Biochemist: The target is the 16S rRNA processing protein RimM from Selenomonadaceae: MDTVSLKMPVTIKAKLTEKLKAKLLKDLDEGIERAKLEVQQIDIQEKRVLQENEAADPTSQDMHRMNAIRQHFGEERQKRLDYCEQAAARKEETEKLVIGAEIVQGTLERQVEVHIGDDMRELMNVEVLVQDDKIIAIRG

The starting binder is a nanobody: QLQLVESGGGLVQAGGSMRLSCAASRNIDIYVMGWHRQAPGKQRELVAKIQNGDTDYADSVKGRFTISRDNTKNTVYLQMNSLKVEDTAVYYCAAYSYFEGYDYWGQGTQVTVSS

Computed backbone of the complex, before any changes:
Amino acid sequence: MDTVSLKMPVTIKAKLTEKLKAKLLKDLDEGIERAKLEVQQIDIQEKRVLQENEAADPTSQDMHRMNAIRQHFGEERQKRLDYCEQAAARKEETEKLVIGAEIVQGTLERQVEVHIGDDMRELMNVEVLVQDDKIIAIRG
Amino acid sequence: QLQLVESGGGLVQAGGSMRLSCAASRNIDIYVMGWHRQAPGKQRELVAKIQNGDTDYADSVKGRFTISRDNTKNTVYLQMNSLKVEDTAVYYCAAYSYFEGYDYWGQGTQVTVSS
């Protein structure tokens, strides 16, 4: 047996265009806006739950329960605020990307018949370059 | 969810070397992988990043630090040579993709450089 059929990786790269860069930045802006809206909803829900659990003469147990509620909503709020901060930093980095830069979009597999003597590095280093939904190069 | 776990930190004398590792819970091919550090009282700063073999370093570590990745082990490394006291910080592994909306962070590993 001189051959065997193997699944080999293919790297999908996107070549940055003004269109793609604008899309990446827009997606980040939309994510930030969604997170800000969720913070508003978290604030509304926290106020409501705290009012529903308010005691006229609170015990130590009542105070612990109220603090647990505040901690829960604080954690949920912080997740969204952390996302906004990270997305803003990602926007700054994305704005610095140069048109024509190649960024990894994903990985696929191809079926390859391999032979004795084949170079494993070459088989593992196949790339497909995409520009605005069109394959413009296959390298390997 | 992508989980990142740093290791390899500890105490080292100035002028020494140390290698940090970051193990990922799944394939990292699509990510820009990076190391960040935060010294006490300072903001977290990027130290090094790698995507598709292209590397980028903070000016303060160029020539001394080397980032590399082994995608078959889903692991990223930071080789730190000629360590200085000012390199003392908690070092965090991070990952992001321009096509995903989330950044992933490890819990950090302490590096302490003594004079």

How does it sit?

Structural biologist: The structures and effects on binding are all computed, and none has been tested experimentally. Numbering is sequential along each chain, without an antibody scheme. In CDR3, Y98 and F99 cover a hydrophobic patch around target I103, while Y96, Y102 and D103 line the target helix bearing Y83, Q86, R90 and E93. Binder K49 and D103 form salt bridges with target E93 and R90, respectively.

Biochemist: The first trial is I30G/Q51E/G101P, one mutation per CDR. I30 rests on target V104 and G106, Q51 grazes target I103 and V104, and G101 grazes target Y83. Would binding be any different?

Structural biologist: Yes, it is predicted to be stronger, so all three carry forward. The new residues touch little, but binder D29 and the E100 backbone gain hydrogen bonds to target T107 and R90, respectively, while Y96 loses one to target E93. The loops may settle better, though no single mutation can be credited.

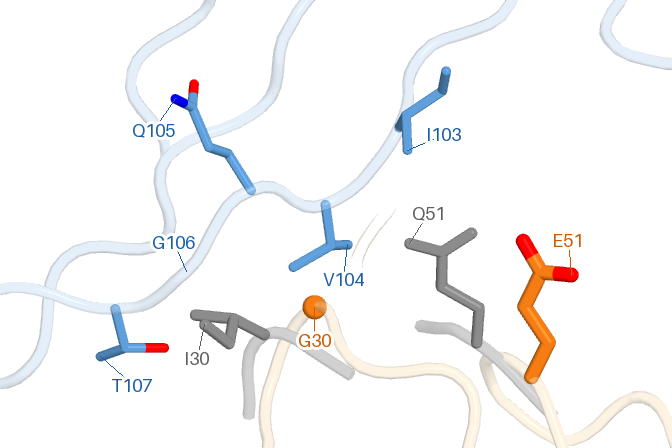
I30G and Q51E beside target I103 through T107, with old side chains gray, new ones orange and target residues blue. Here and below, any dashes link polar atoms that lie close in one sampled model; the description keeps to bonds found in a majority of the models.

Biochemist: D29G removes that CDR1 hydrogen bond to target T107. Would binding suffer?

Structural biologist: No, predicted binding actually improves, and G29 stays. It only brushes the target, but binder E51 now hydrogen-bonds to the target's V104 backbone, and N52 to target K13. A more flexible CDR1 may let CDR2 settle in.

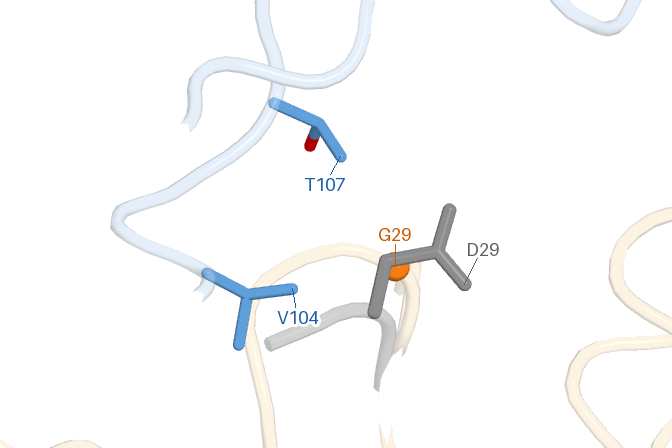
D29G near target V104 and T107.

Biochemist: In CDR3, Y96 lies against target R90, Y102 lies against target Y83, and P101 skims both. Does Y96F/P101A/Y102F improve binding?

Structural biologist: No, it's roughly neutral in the prediction and isn't kept. F96 still meets target R90, and A101 takes up target Y83 as F102 leaves it. Neither hydroxyl seems essential, though the effects could cancel.

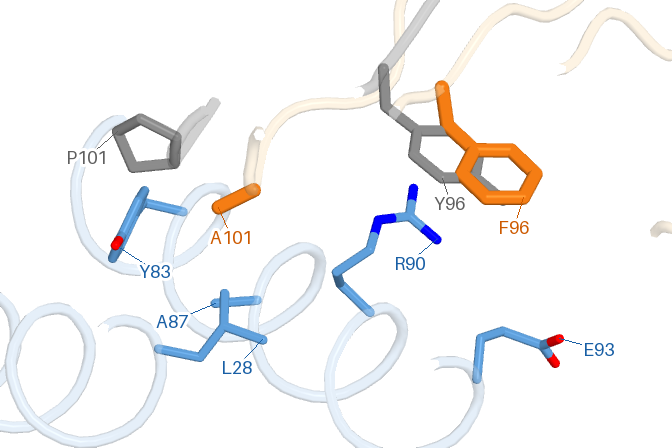
P101A and Y96F with target Y83, R90 and E93.

Biochemist: In CDR1, N27 hydrogen-bonds to target T107 and Y31 grazes target V104. In CDR3, Y98 nestles against target E93, T94, L97 and I103. Does N27S/Y31A/Y98L help or hurt?

Structural biologist: It hurts predicted binding badly and is dropped. No reliable pose emerges, so there are no contacts to interpret. Losing the Y98 ring is a plausible cause, but the other mutations could contribute.

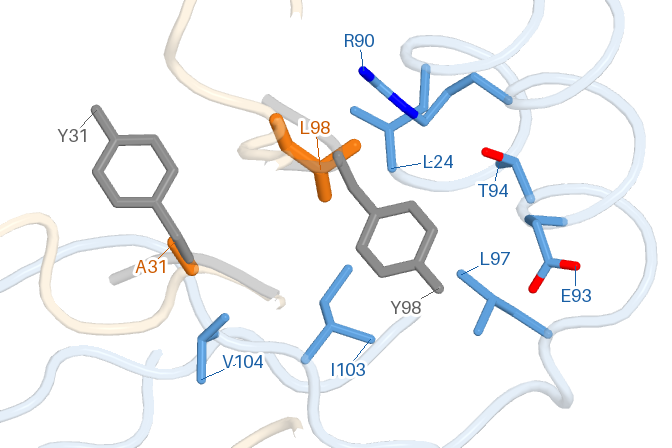
Y98L and Y31A laid onto the earlier design's pose, near target E93, L97, I103 and V104.

Biochemist: N52 in CDR2 leans on target K13 and hydrogen-bonds to it. True or false: N52D changes binding very little.

Structural biologist: False; modeled binding improves, making this the best design so far. D52 forms a salt bridge with target K13, which apparently outweighs having the target's negative E127 nearby.

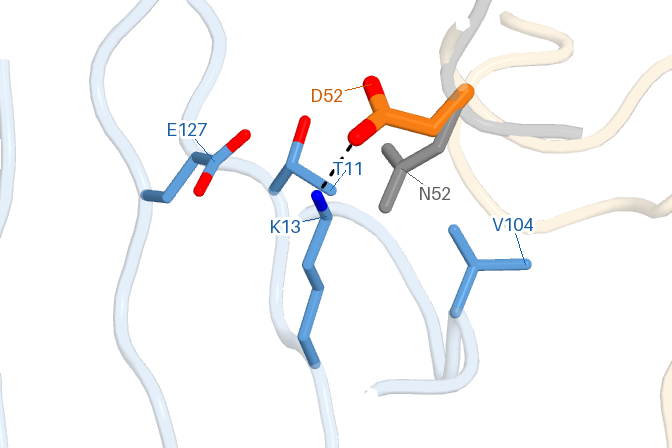
N52D with target K13 and E127.

Biochemist: P101 in CDR3 only skims target Y83 and Q86. Would P101E bind any differently?

Structural biologist: Yes, more strongly by prediction, and it is kept. E101 makes a salt bridge with target R34, rests on target Y83, and hydrogen-bonds through its backbone to target Q86. The added charge pair and a freer backbone may both help.

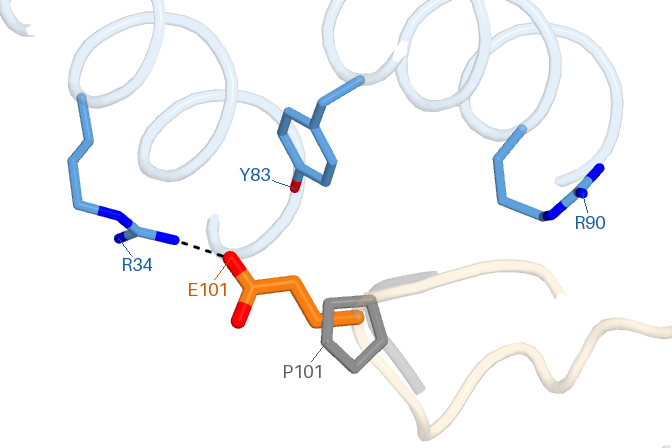
P101E with target R34, Y83 and R90.

Biochemist: G53T/S97T/E101P replaces that glutamate, along with G53 in CDR2, which has no stable contact, and S97 in CDR3, which brushes target V104 and Q105. Would binding suffer?

Structural biologist: Yes, severely in the prediction, so the set is discarded. T53 finds no lasting partner, and T97 gains a backbone hydrogen bond to target R90. P101 keeps target Y83 but loses R34 and Q86, which may explain part of the drop.

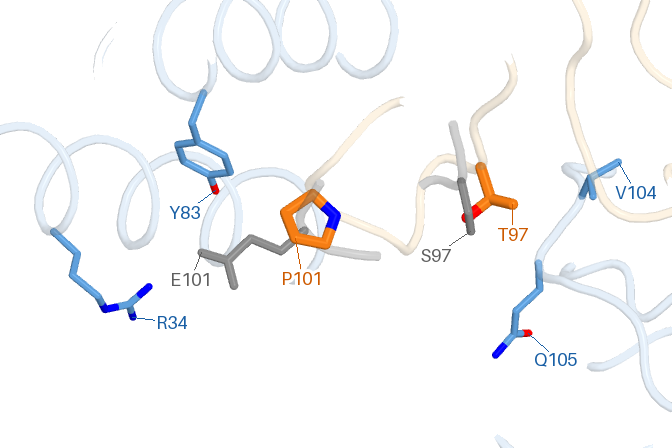
E101P and S97T with target R34, Y83, V104 and Q105.

Biochemist: G29 in CDR1 lightly touches target T11, V104 and T107. Does G29I improve binding?

Structural biologist: No, it makes computed binding worse, so glycine stays. I29 settles on target T107, but binder D52 loses its packing against target K13, and D103 its backbone hydrogen bond to target Q86. As with aspartate, a side chain here seems to cost contacts elsewhere.

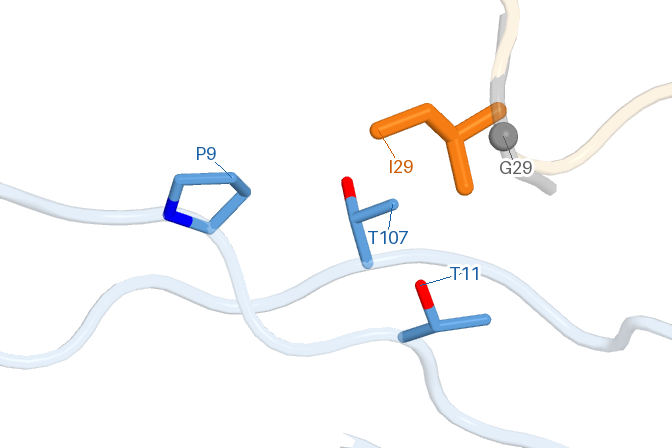
G29I beside target P9, T11 and T107.

Biochemist: V32 in CDR1 just reaches target V104. Does V32I help or hurt?

Structural biologist: It is predicted to hurt and isn't kept. I32 still only grazes target V104, and binder D103 loses its backbone bond to target Q86. The extra bulk may nudge CDR3.

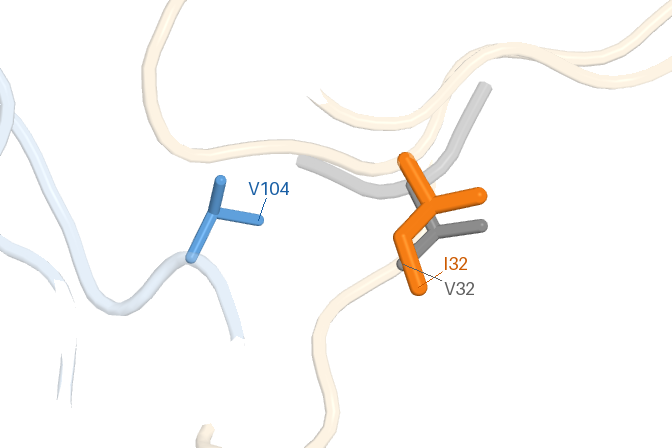
V32I beside target V104.

Biochemist: Binder E51 hydrogen-bonds to the target's V104 backbone, while D52 and E101 pair with target K13 and R34. True or false: E51Q/D52N/E101G changes binding very little.

Structural biologist: False; predicted binding deteriorates sharply, and the acids stay. Q51 preserves the hydrogen bond, but N52 and G101 make only glancing contacts. The lost salt bridges are the likeliest cause, though this trial can't apportion the effect.

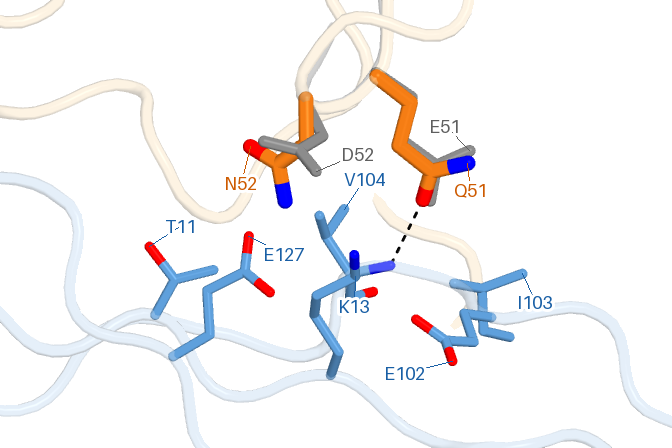
E51Q and D52N with target K13, I103, V104 and E127.

Biochemist: S97 in CDR3 makes slight contact with target V104 and Q105. Would S97T alone bind differently from the best design so far?

Structural biologist: Yes, it is expected to bind far more weakly, so serine stays. There is no trustworthy pose to explain why. Perhaps a branched side chain disturbs the loop beside binder Y98 and F99, which could also have hurt the earlier trial containing S97T.

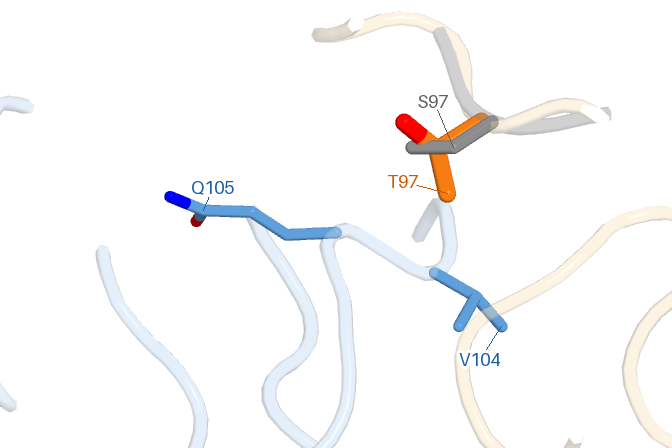
S97T near target V104 and Q105.

Biochemist: E101 in CDR3 engages target R34, Y83 and Q86. If E101G were made alone, would binding suffer?

Structural biologist: Yes, modeled binding suffers, and E101 is retained. Glycine merely skims target L28, Y83 and Q86. With both glycine and proline falling short, the glutamate's reach to target R34 probably matters.

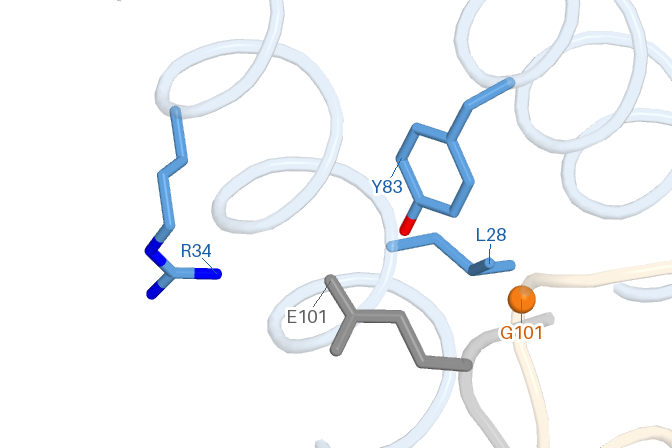
E101G with target L28, R34 and Y83.

Biochemist: E51 in CDR2 sits against target V104 and bonds to its backbone. Does E51M improve binding?

Structural biologist: No, it makes predicted binding much worse and is dropped. M51 hardly touches the target, and the pose shifts: CDR1 gains contacts with target P9, V104 and E127, but binder D52 leaves target K13. The hydrogen bond from position 51 probably helps locate CDR2.

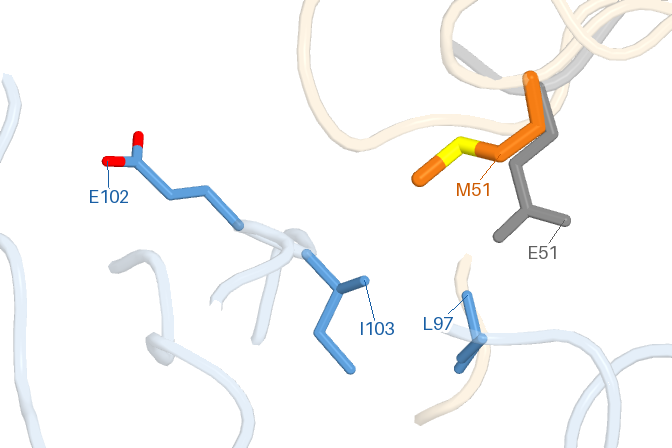
E51M near target L97, E102 and I103, with the old binder laid onto the new pose.

Biochemist: N27 in CDR1 now only grazes target P9 and T107. Does N27F help or hurt?

Structural biologist: Neither, by prediction, so N27 stays. F27 lies against target P9, T107 and M124, and the contacts don't explain why that added packing brings no gain.

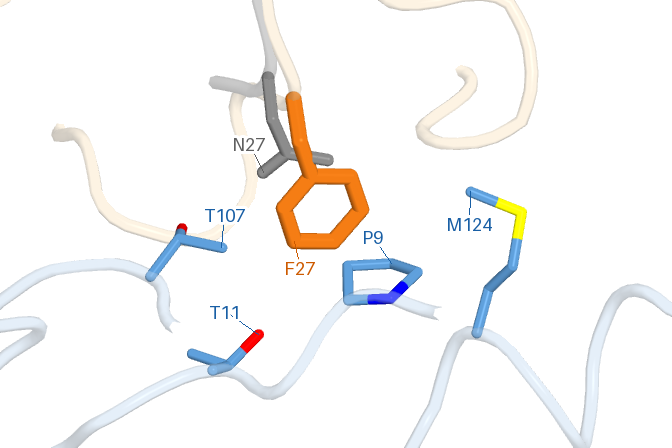
N27F with target P9, T107 and M124.

Biochemist: E51R reverses the charge of the CDR2 residue holding the target's V104 backbone. True or false: binding changes very little.

Structural biologist: False; computed binding deteriorates greatly, and E51 stays. R51 pairs with target E93 but approaches the target's positive K96. The pose shifts, and despite new CDR1 contacts, binder D52 loses target K13. As with methionine, giving up the backbone bond seems to unseat CDR2.

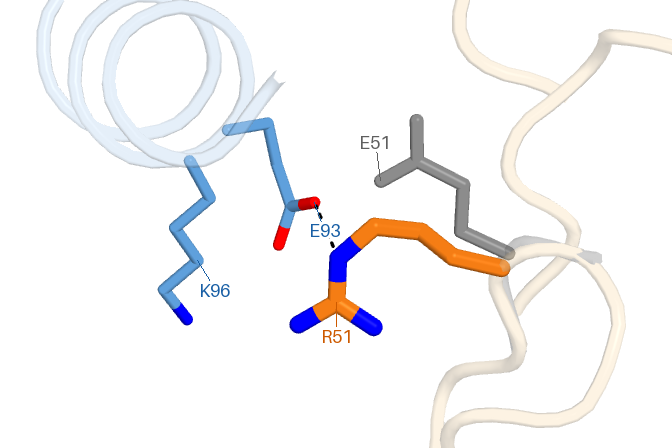
E51R near target E93 and K96, with the old binder laid onto the new pose.

Biochemist: Which design is best overall?

Structural biologist: The one carrying D29G/I30G/Q51E/N52D/G101E. It is predicted to bind far better than the start, with moderate confidence in its interface: QLQLVESGGGLVQAGGSMRLSCAASRNIGGYVMGWHRQAPGKQRELVAKIEDGDTDYADSVKGRFTISRDNTKNTVYLQMNSLKVEDTAVYYCAAYSYFEEYDYWGQGTQVTVSS

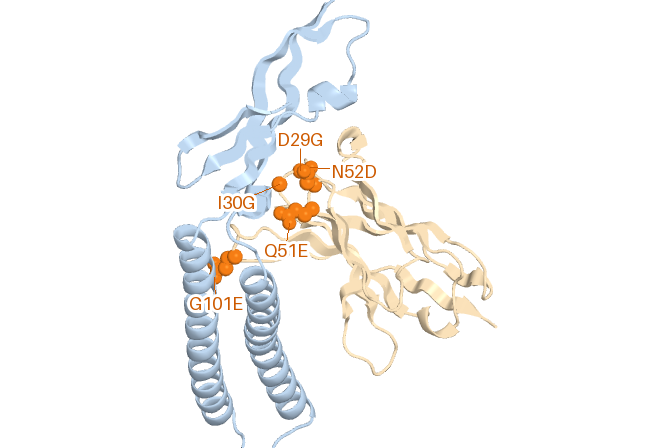
The final complex, with the target pale blue, the binder pale orange and side chains that differ from the start as orange spheres.

Biochemist: What does this target want from a binder?

Structural biologist: The predictions favor aromatic packing surrounded by complementary charges. Binder Y98 and F99 cover the patch around target I103, while Y96 and Y102 rest on target R90 and Y83. Acids at binder positions 52 and 101 suit target K13 and R34. Binder K49, D103 and framework D70 pair with target E93, R90 and R121, respectively, although these three, like F99, are never varied.

Position 51 favors a side chain that can hydrogen-bond to the target's V104 backbone, as glutamate does. CDR1 does best with glycine at 29, alongside a glycine at 30 whose own effect is unknown. The predictions argue against methionine or arginine at 51, removing the acids at 52 and 101, and adding bulk at 29, 32 or especially 97, even though those three scarcely touch the target.